Researcher: The target is FAD synthase from Mycoplasma, possibly just one domain of it, and the binder is an 86-residue minibinder.

Target: MQYFETAFSEITPISNDKKSIVTIGNFDGFHIYHQKIIRQVLKIAQEQNLNSIIISFDKKIKNFLQHKSYQPISSKFQKLDYINNNLKQLDYFYNIKVNQELILTTKQEFVEVLKTKLNVIKIIEGEDFKFGYHAEGDINYLIQEFGSDNVIVEKRDNDVSSTNIKKLLENNQNQQAQKLLGINLKK

Starting binder: MRLSREEAIEIVRKKLEKLLATDSEYGRKDLELIIQVLESMDDEDAYKFSEALAEALEEYNEEIVVMNADDVVEYVVDVYDKVFNQ

The predicted pose of the binder on its target:
Amino acid sequence: MQYFETAFSEITPISNDKKSIVTIGNFDGFHIYHQKIIRQVLKIAQEQNLNSIIISFDKKIKNFLQHKSYQPISSKFQKLDYINNNLKQLDYFYNIKVNQELILTTKQEFVEVLKTKLNVIKIIEGEDFKFGYHAEGDINYLIQEFGSDNVIVEKRDNDVSSTNIKKLLENNQNQQAQKLLGINLKK
Amino acid sequence: MRLSREEAIEIVRKKLEKLLATDSEYGRKDLELIIQVLESMDDEDAYKFSEALAEALEEYNEEIVVMNADDVVEYVVDVYDKVFNQ
């Protein structure tokens, strides 16, 4: 596996003529959904003799979560630990610096880099994936650029996001009941 | 002066509609559940979370390069934890 920390505009072209399969995401926690997509990338890459590529990003939005309570440094160590222990079969991992140039990158420019620098012909993403400037890139644009047989659309399994929100709702309802009874005075 | 509880929640709803791609079943479901969290809160907590979430989602939207609904939901949960579980 080759690991790169780079600006998007400075991505080093892949050195072989082999075509590639990619998945793109923030990958801040490598949750079960992410692990499923990654296993499919590795499987398809092996079956079809493609380079396997993950593109991830090195920053989250931080201004509200200011340094008092939320430190992206610990999240970066968790990401690197997962990569080193679980992704040895992967060919390329790009951790892209989030800067203003990247935020302004159009969907057309994004796809151009995938095609010309990374030799991408196949993409696996969730059905709700958005990319590029103002989130103008979507699954339909990828199908237009790569062909419907080459864009693998993953439906979310077990509805993980709704489960997390439901747990949040339960926790908040319990907290409100405690306030009405005067039990939660420690806060 | 101060927004009503319903007005504050509506601001958050509009920001989430943009980010959750609510033309999909999962996006609409996630939006509805997040709004239920806000509606289940007392007025003080609803204002506190709505204000924090509106600010955080605006920042998210300005700096996002790629997103899935799961990313947005994880961020909403992180904001809740920041506001209430410090």

What is the site like?

Modeller: It spans helices, strands and loops, mixing hydrophobic patches with charged residues. Every structure and binding outcome here is a computer prediction, with nothing measured. Edited positions are the binder's, and the partners they touch are the target's. The baseline is the best design so far.

Researcher: The first trial is L20→F, M67→T and A69→S. Loop residue L20 has no steady partner, M67 pairs backbones with K130, and the backbone of A69, in helix 4, hydrogen-bonds to D128. Is this a worse binder?

Modeller: No, it is predicted to bind far better and becomes the baseline. F20 grazes K130, T67 keeps the pairing, and S69 adds a side-chain hydrogen bond to D128. That hydroxyl plausibly helps, but no edit is isolated.

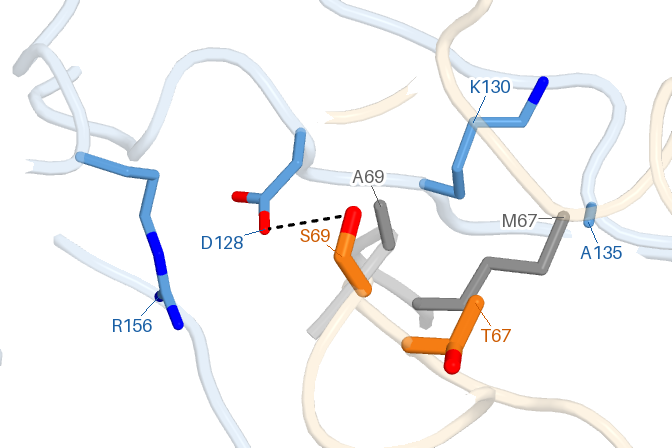
M67→T and A69→S near target D128 and K130, with old side chains gray, new ones orange and target residues blue. Dashes in these pictures mark polar contacts in a single prediction; the text follows the consensus of the predictions, so the two can differ.

Researcher: Next are F20→A, S69→A and K82→F. In helix 4, K82 lies against F64 and L65, bonding to F64's backbone. Is this worth synthesizing for tighter binding?

Modeller: No, predicted binding is much worse. No reliable pose emerges, so contacts cannot tell us why.

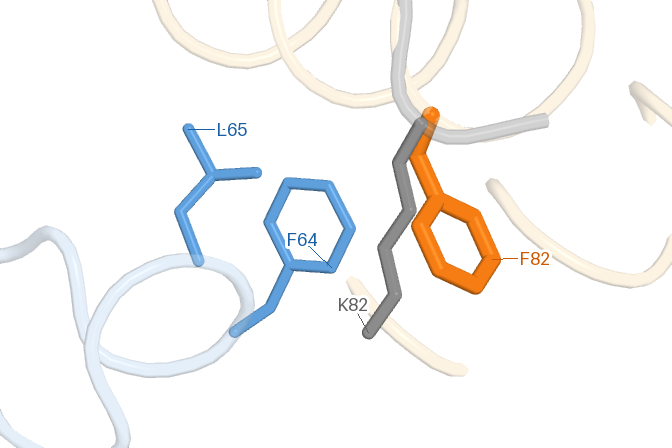
K82→F, overlaid on the earlier pose, near target F64 and L65.

Researcher: L19, in helix 1, just brushes K130 and A135. Which way would L19→E move binding?

Modeller: Sharply downward in the prediction, again without a trustworthy pose. With so little target contact, the leucine may instead support the binder's fold, a job that suits a charge poorly.

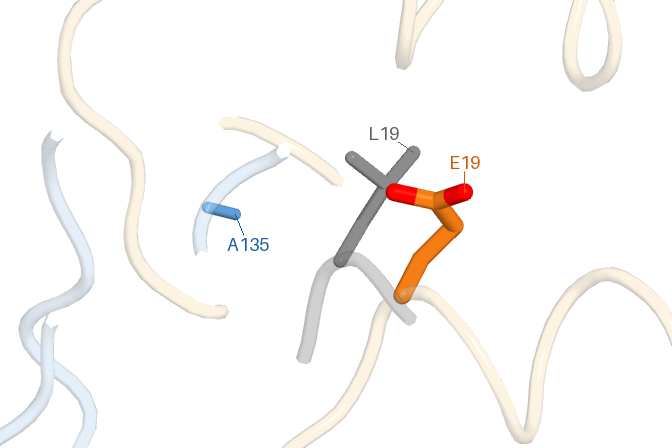
L19→E near target A135.

Researcher: Consider A21→V, S69→A, D70→R and D78→E. Loop residue A21 touches D128. In helix 4, D70 bonds with R156 and S161, and D78 skims L65. Weaker or stronger?

Modeller: Weaker, by prediction. V21 also reaches K130 and E78 changes little, but A69 lacks the hydroxyl, and R70 trades both bonds for contact with Y33. Losing that polar pairing probably hurts.

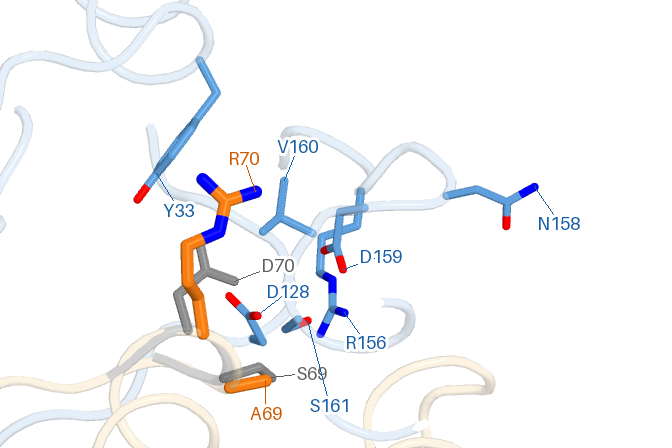
D70→R and S69→A near target Y33, D128, R156 and S161.

Researcher: N61, in helix 3, rests against H134. Is N61→L an upgrade or a downgrade?

Modeller: A large predicted upgrade, and the new baseline. L61 touches the same histidine. A nonpolar side chain may suit the ring better than an amide, though the contacts alone don't explain the gain.

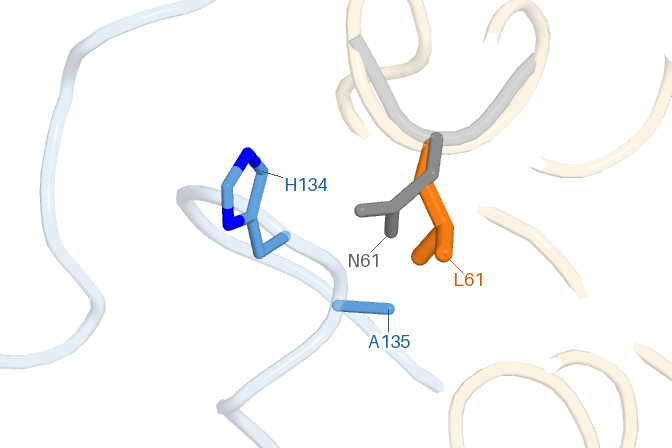
N61→L near target H134 and A135.

Researcher: What would you anticipate from Y26→K, G27→A, I64→T and T67→K? In helix 2, Y26 touches E127, D128 and R156 and bonds to S161, while G27 has no steady partner. In the loop, I64 meets A135 and T67 pairs with K130.

Modeller: A steep predicted decline. K26 forms a salt bridge with D159 but drops the S161 bond, and A27 grazes D128. T64 moves to I61, and K67 keeps the backbone pairing while leaning on A135. Making position 64 polar, or putting lysine near K130, could be costly.

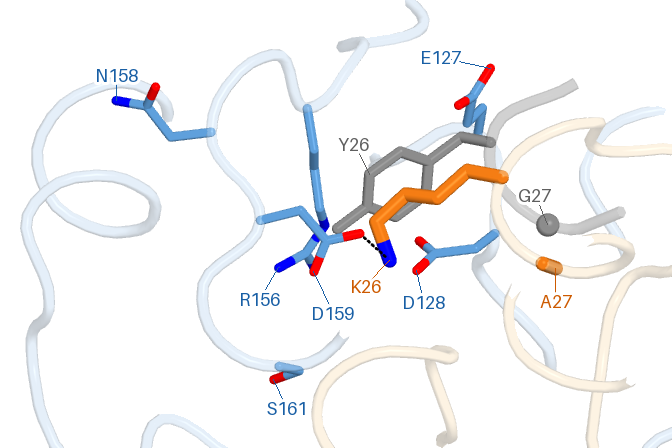
Y26→K and G27→A near target D128, R156, D159 and S161.

Researcher: Take A52→M, T67→W, S69→K and D70→W. A52, in helix 3, brushes F64, and the others hold K130, D128 and R156 respectively. Is this binder worse than the baseline?

Modeller: Yes, it is modelled as far worse. M52 still only brushes F64 and the tryptophans add packing, but the D128 hydrogen bonds and R156 salt bridge vanish. Bulk seems a poor substitute for them.

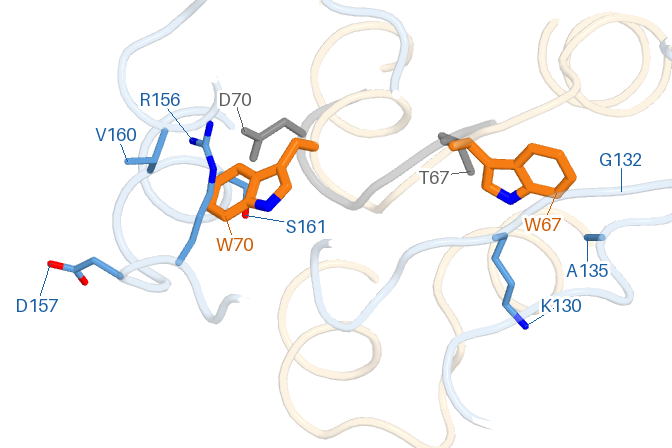
T67→W and D70→W near target K130, A135, R156 and S161.

Researcher: Would L33→I, V37→L and S69→E be worth making? In helix 2, L33 contacts S162, I165 and K166, and V37 contacts L168 and L169. S69 bonds to D128.

Modeller: No, it is expected to bind far worse. I33 loses S162 and L37 adds N172. E69 bridges to R156 but sets a negative charge beside D128, and that repulsion may contribute.

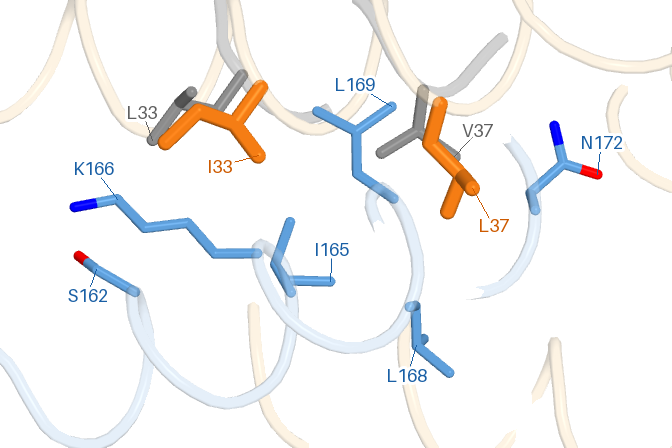
L33→I and V37→L near target S162, I165, L168 and L169.

Researcher: Where would A52→V, D70→M and F84→Y send binding? A52 skims F64, D70 pairs with R156, and F84, in helix 4, has no steady partner.

Modeller: Far downward, as computed, and the pose shifts. V52 and Y84 make no lasting contact. M70 lies against R156 and V160 without a salt bridge, again suggesting that an acid belongs here.

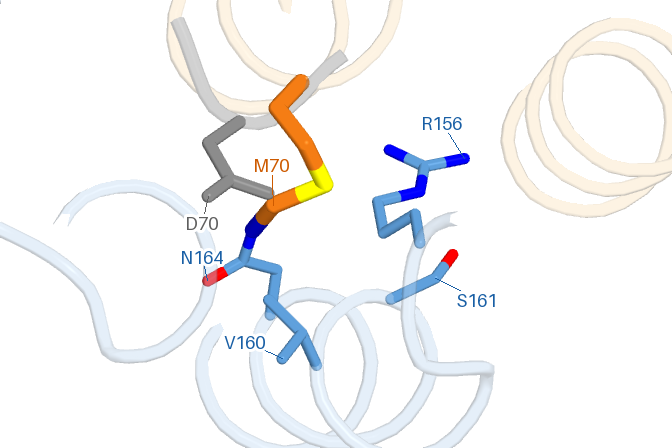
D70→M near target R156 and V160.

Researcher: Now K29→H, S40→H and A52→S. In helix 2, K29 hydrogen-bonds to S162 and S40 grazes L169 and N172, while A52 grazes F64. Weaker or stronger?

Modeller: Neither: predicted binding is roughly equal, so the baseline stays. H29 loses its bond, H40 gains backbone bonds to N172 and Q176, and S52 changes little. The effects may be small or may cancel.

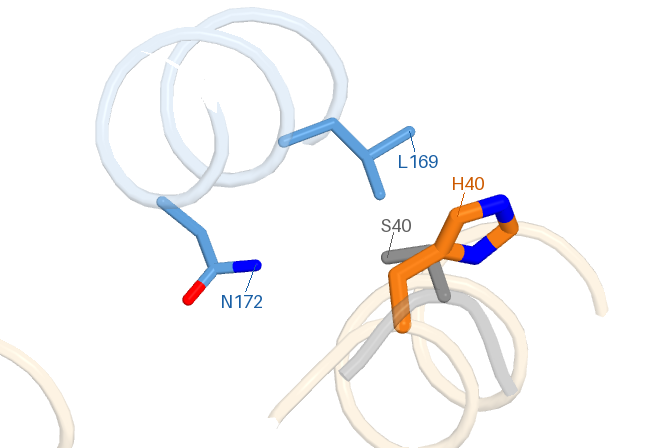
S40→H near target L169 and N172.

Researcher: Loop residue N68 sits against D128. Is N68→T an upgrade or a downgrade?

Modeller: A predicted downgrade. T68 still touches D128, but neighbouring S69 loses its side-chain bond there. The branched threonine may disturb the start of helix 4.

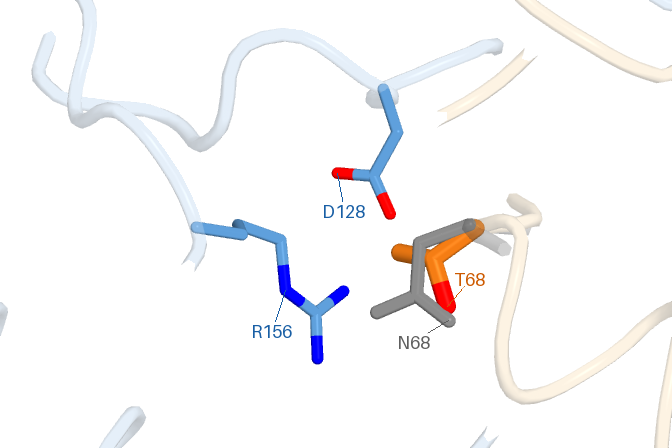
N68→T near target D128 and R156.

Researcher: What do you expect of F20→W, L33→K, Y60→N and V66→T? F20 grazes K130, L33 covers S162, I165 and K166, and helix 3's Y60 has no steady partner. Loop residue V66 nestles against G25, F57, F129 and F131.

Modeller: A large modelled decline. W20 skims D128 and K130, N60 gains nothing, K33 keeps only I165, and T66 loses G25. Polar groups against isoleucine and phenylalanines are plausible causes.

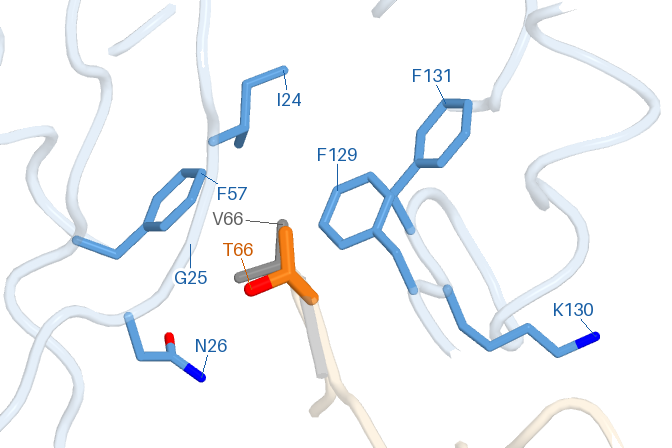
V66→T near target G25, F57, F129 and F131.

Researcher: Does binding get worse with S24→N, E63→Q, S69→T and K82→W? Loop residue S24 bonds to E127, helix 3's E63 brushes I103, S69 bonds to D128, and K82 touches L65.

Modeller: Yes, it is predicted to be worse. T69 keeps its bonds, Q63 meets I61 and W82 adds F64. N24 loses the E127 bond, which is one possible reason.

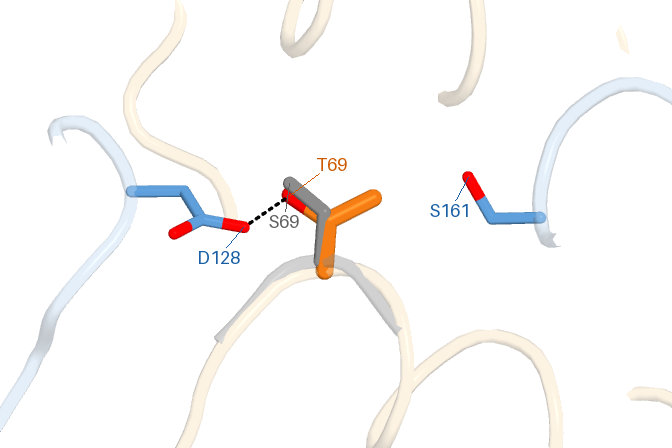
S69→T near target D128 and S161.

Researcher: Are Y26→K, G27→S, E62→N and I64→V worth synthesizing together? Y26 touches E127, D128, R156 and S161, and G27 has no steady partner. Helix 3's E62 bonds to H134, and I64 meets A135.

Modeller: Likely yes: predicted binding improves, making this the baseline. K26 bridges to D159 and keeps the S161 bond, despite the like charge of R156. S27 grazes D128, N62 keeps its bond, and V64 touches both I61 and A135. Y26→K also appeared in a losing variant, so its companions seem to matter. Here position 64 stays nonpolar and T67 remains.

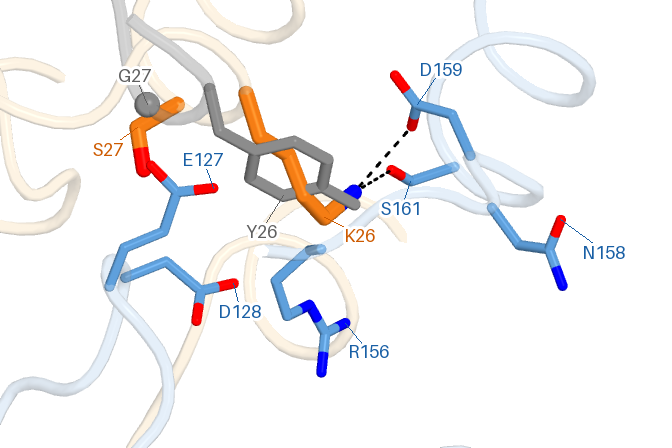
Y26→K and G27→S near target D128, R156, D159 and S161.

Researcher: How would D45→T, V65→F and V66→A move binding? In helix 3, D45 bonds with Q176 and K179. In the loop, V65 touches F57, L102 and I103 and pairs backbones with G132, while V66 touches G25, F57 and F129.

Modeller: Predicted binding stays about level, and the baseline holds. T45 gives up both bonds. F65 leaves I103 but reaches T105 and F110, while A66 packs only against F57 and bonds to N26 through its backbone. The larger residue may offset the smaller.

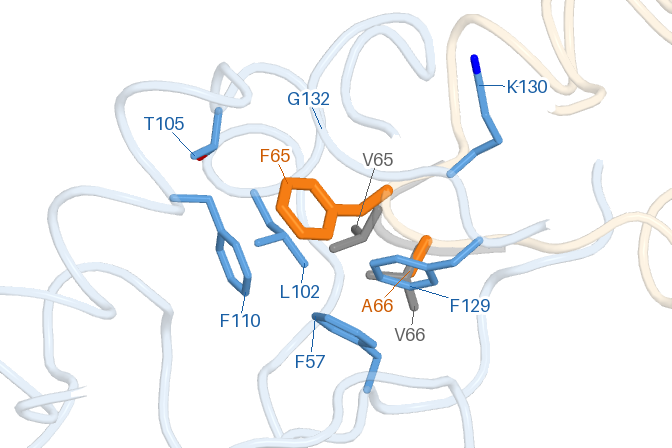
V65→F and V66→A near target F57, L102, F110 and F129.

Researcher: Which design is best overall?

Modeller: The one carrying L20→F, Y26→K, G27→S, N61→L, E62→N, I64→V, M67→T and A69→S. It is predicted to bind far better than the start, with a confidently modelled interface.

Final binder: MRLSREEAIEIVRKKLEKLFATDSEKSRKDLELIIQVLESMDDEDAYKFSEALAEALEEYLNEVVVTNSDDVVEYVVDVYDKVFNQ

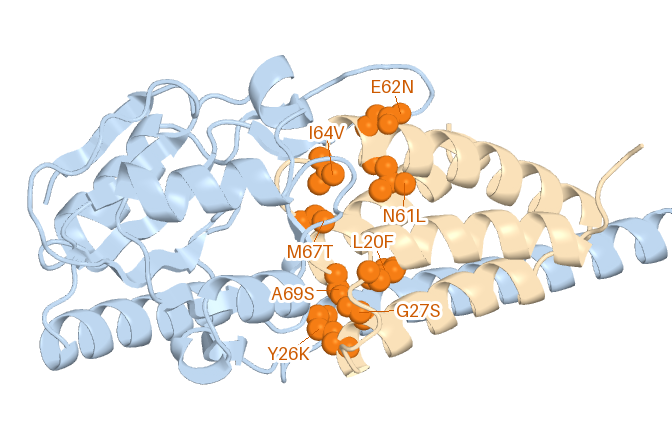
The final complex, with the target pale blue, the binder pale orange and changed side chains as orange spheres.

Researcher: What does this target want from a binder?

Modeller: The predictions favor a loop that pairs backbones with target G132 and K130 through binder positions 65 and 67, with nonpolar side chains at 64 to 66 facing I61, F57 and F129. They favor leucine at 61 against H134, and hydrophobic residues at 33 and 37 along target I165 and L169. The preferred polar anchors are serine at 69 for D128, aspartate at 70 for R156, and serine at 24 for E127. Lysine at 26 can pair with D159 in the right company.

They argue against glutamate at 19 and threonine at 68, each tested alone. From grouped edits, and so less certainly, they also argue against bulky or charged residues at 67 and 69, removing the acid at 70, and polar groups on the hydrophobic patches.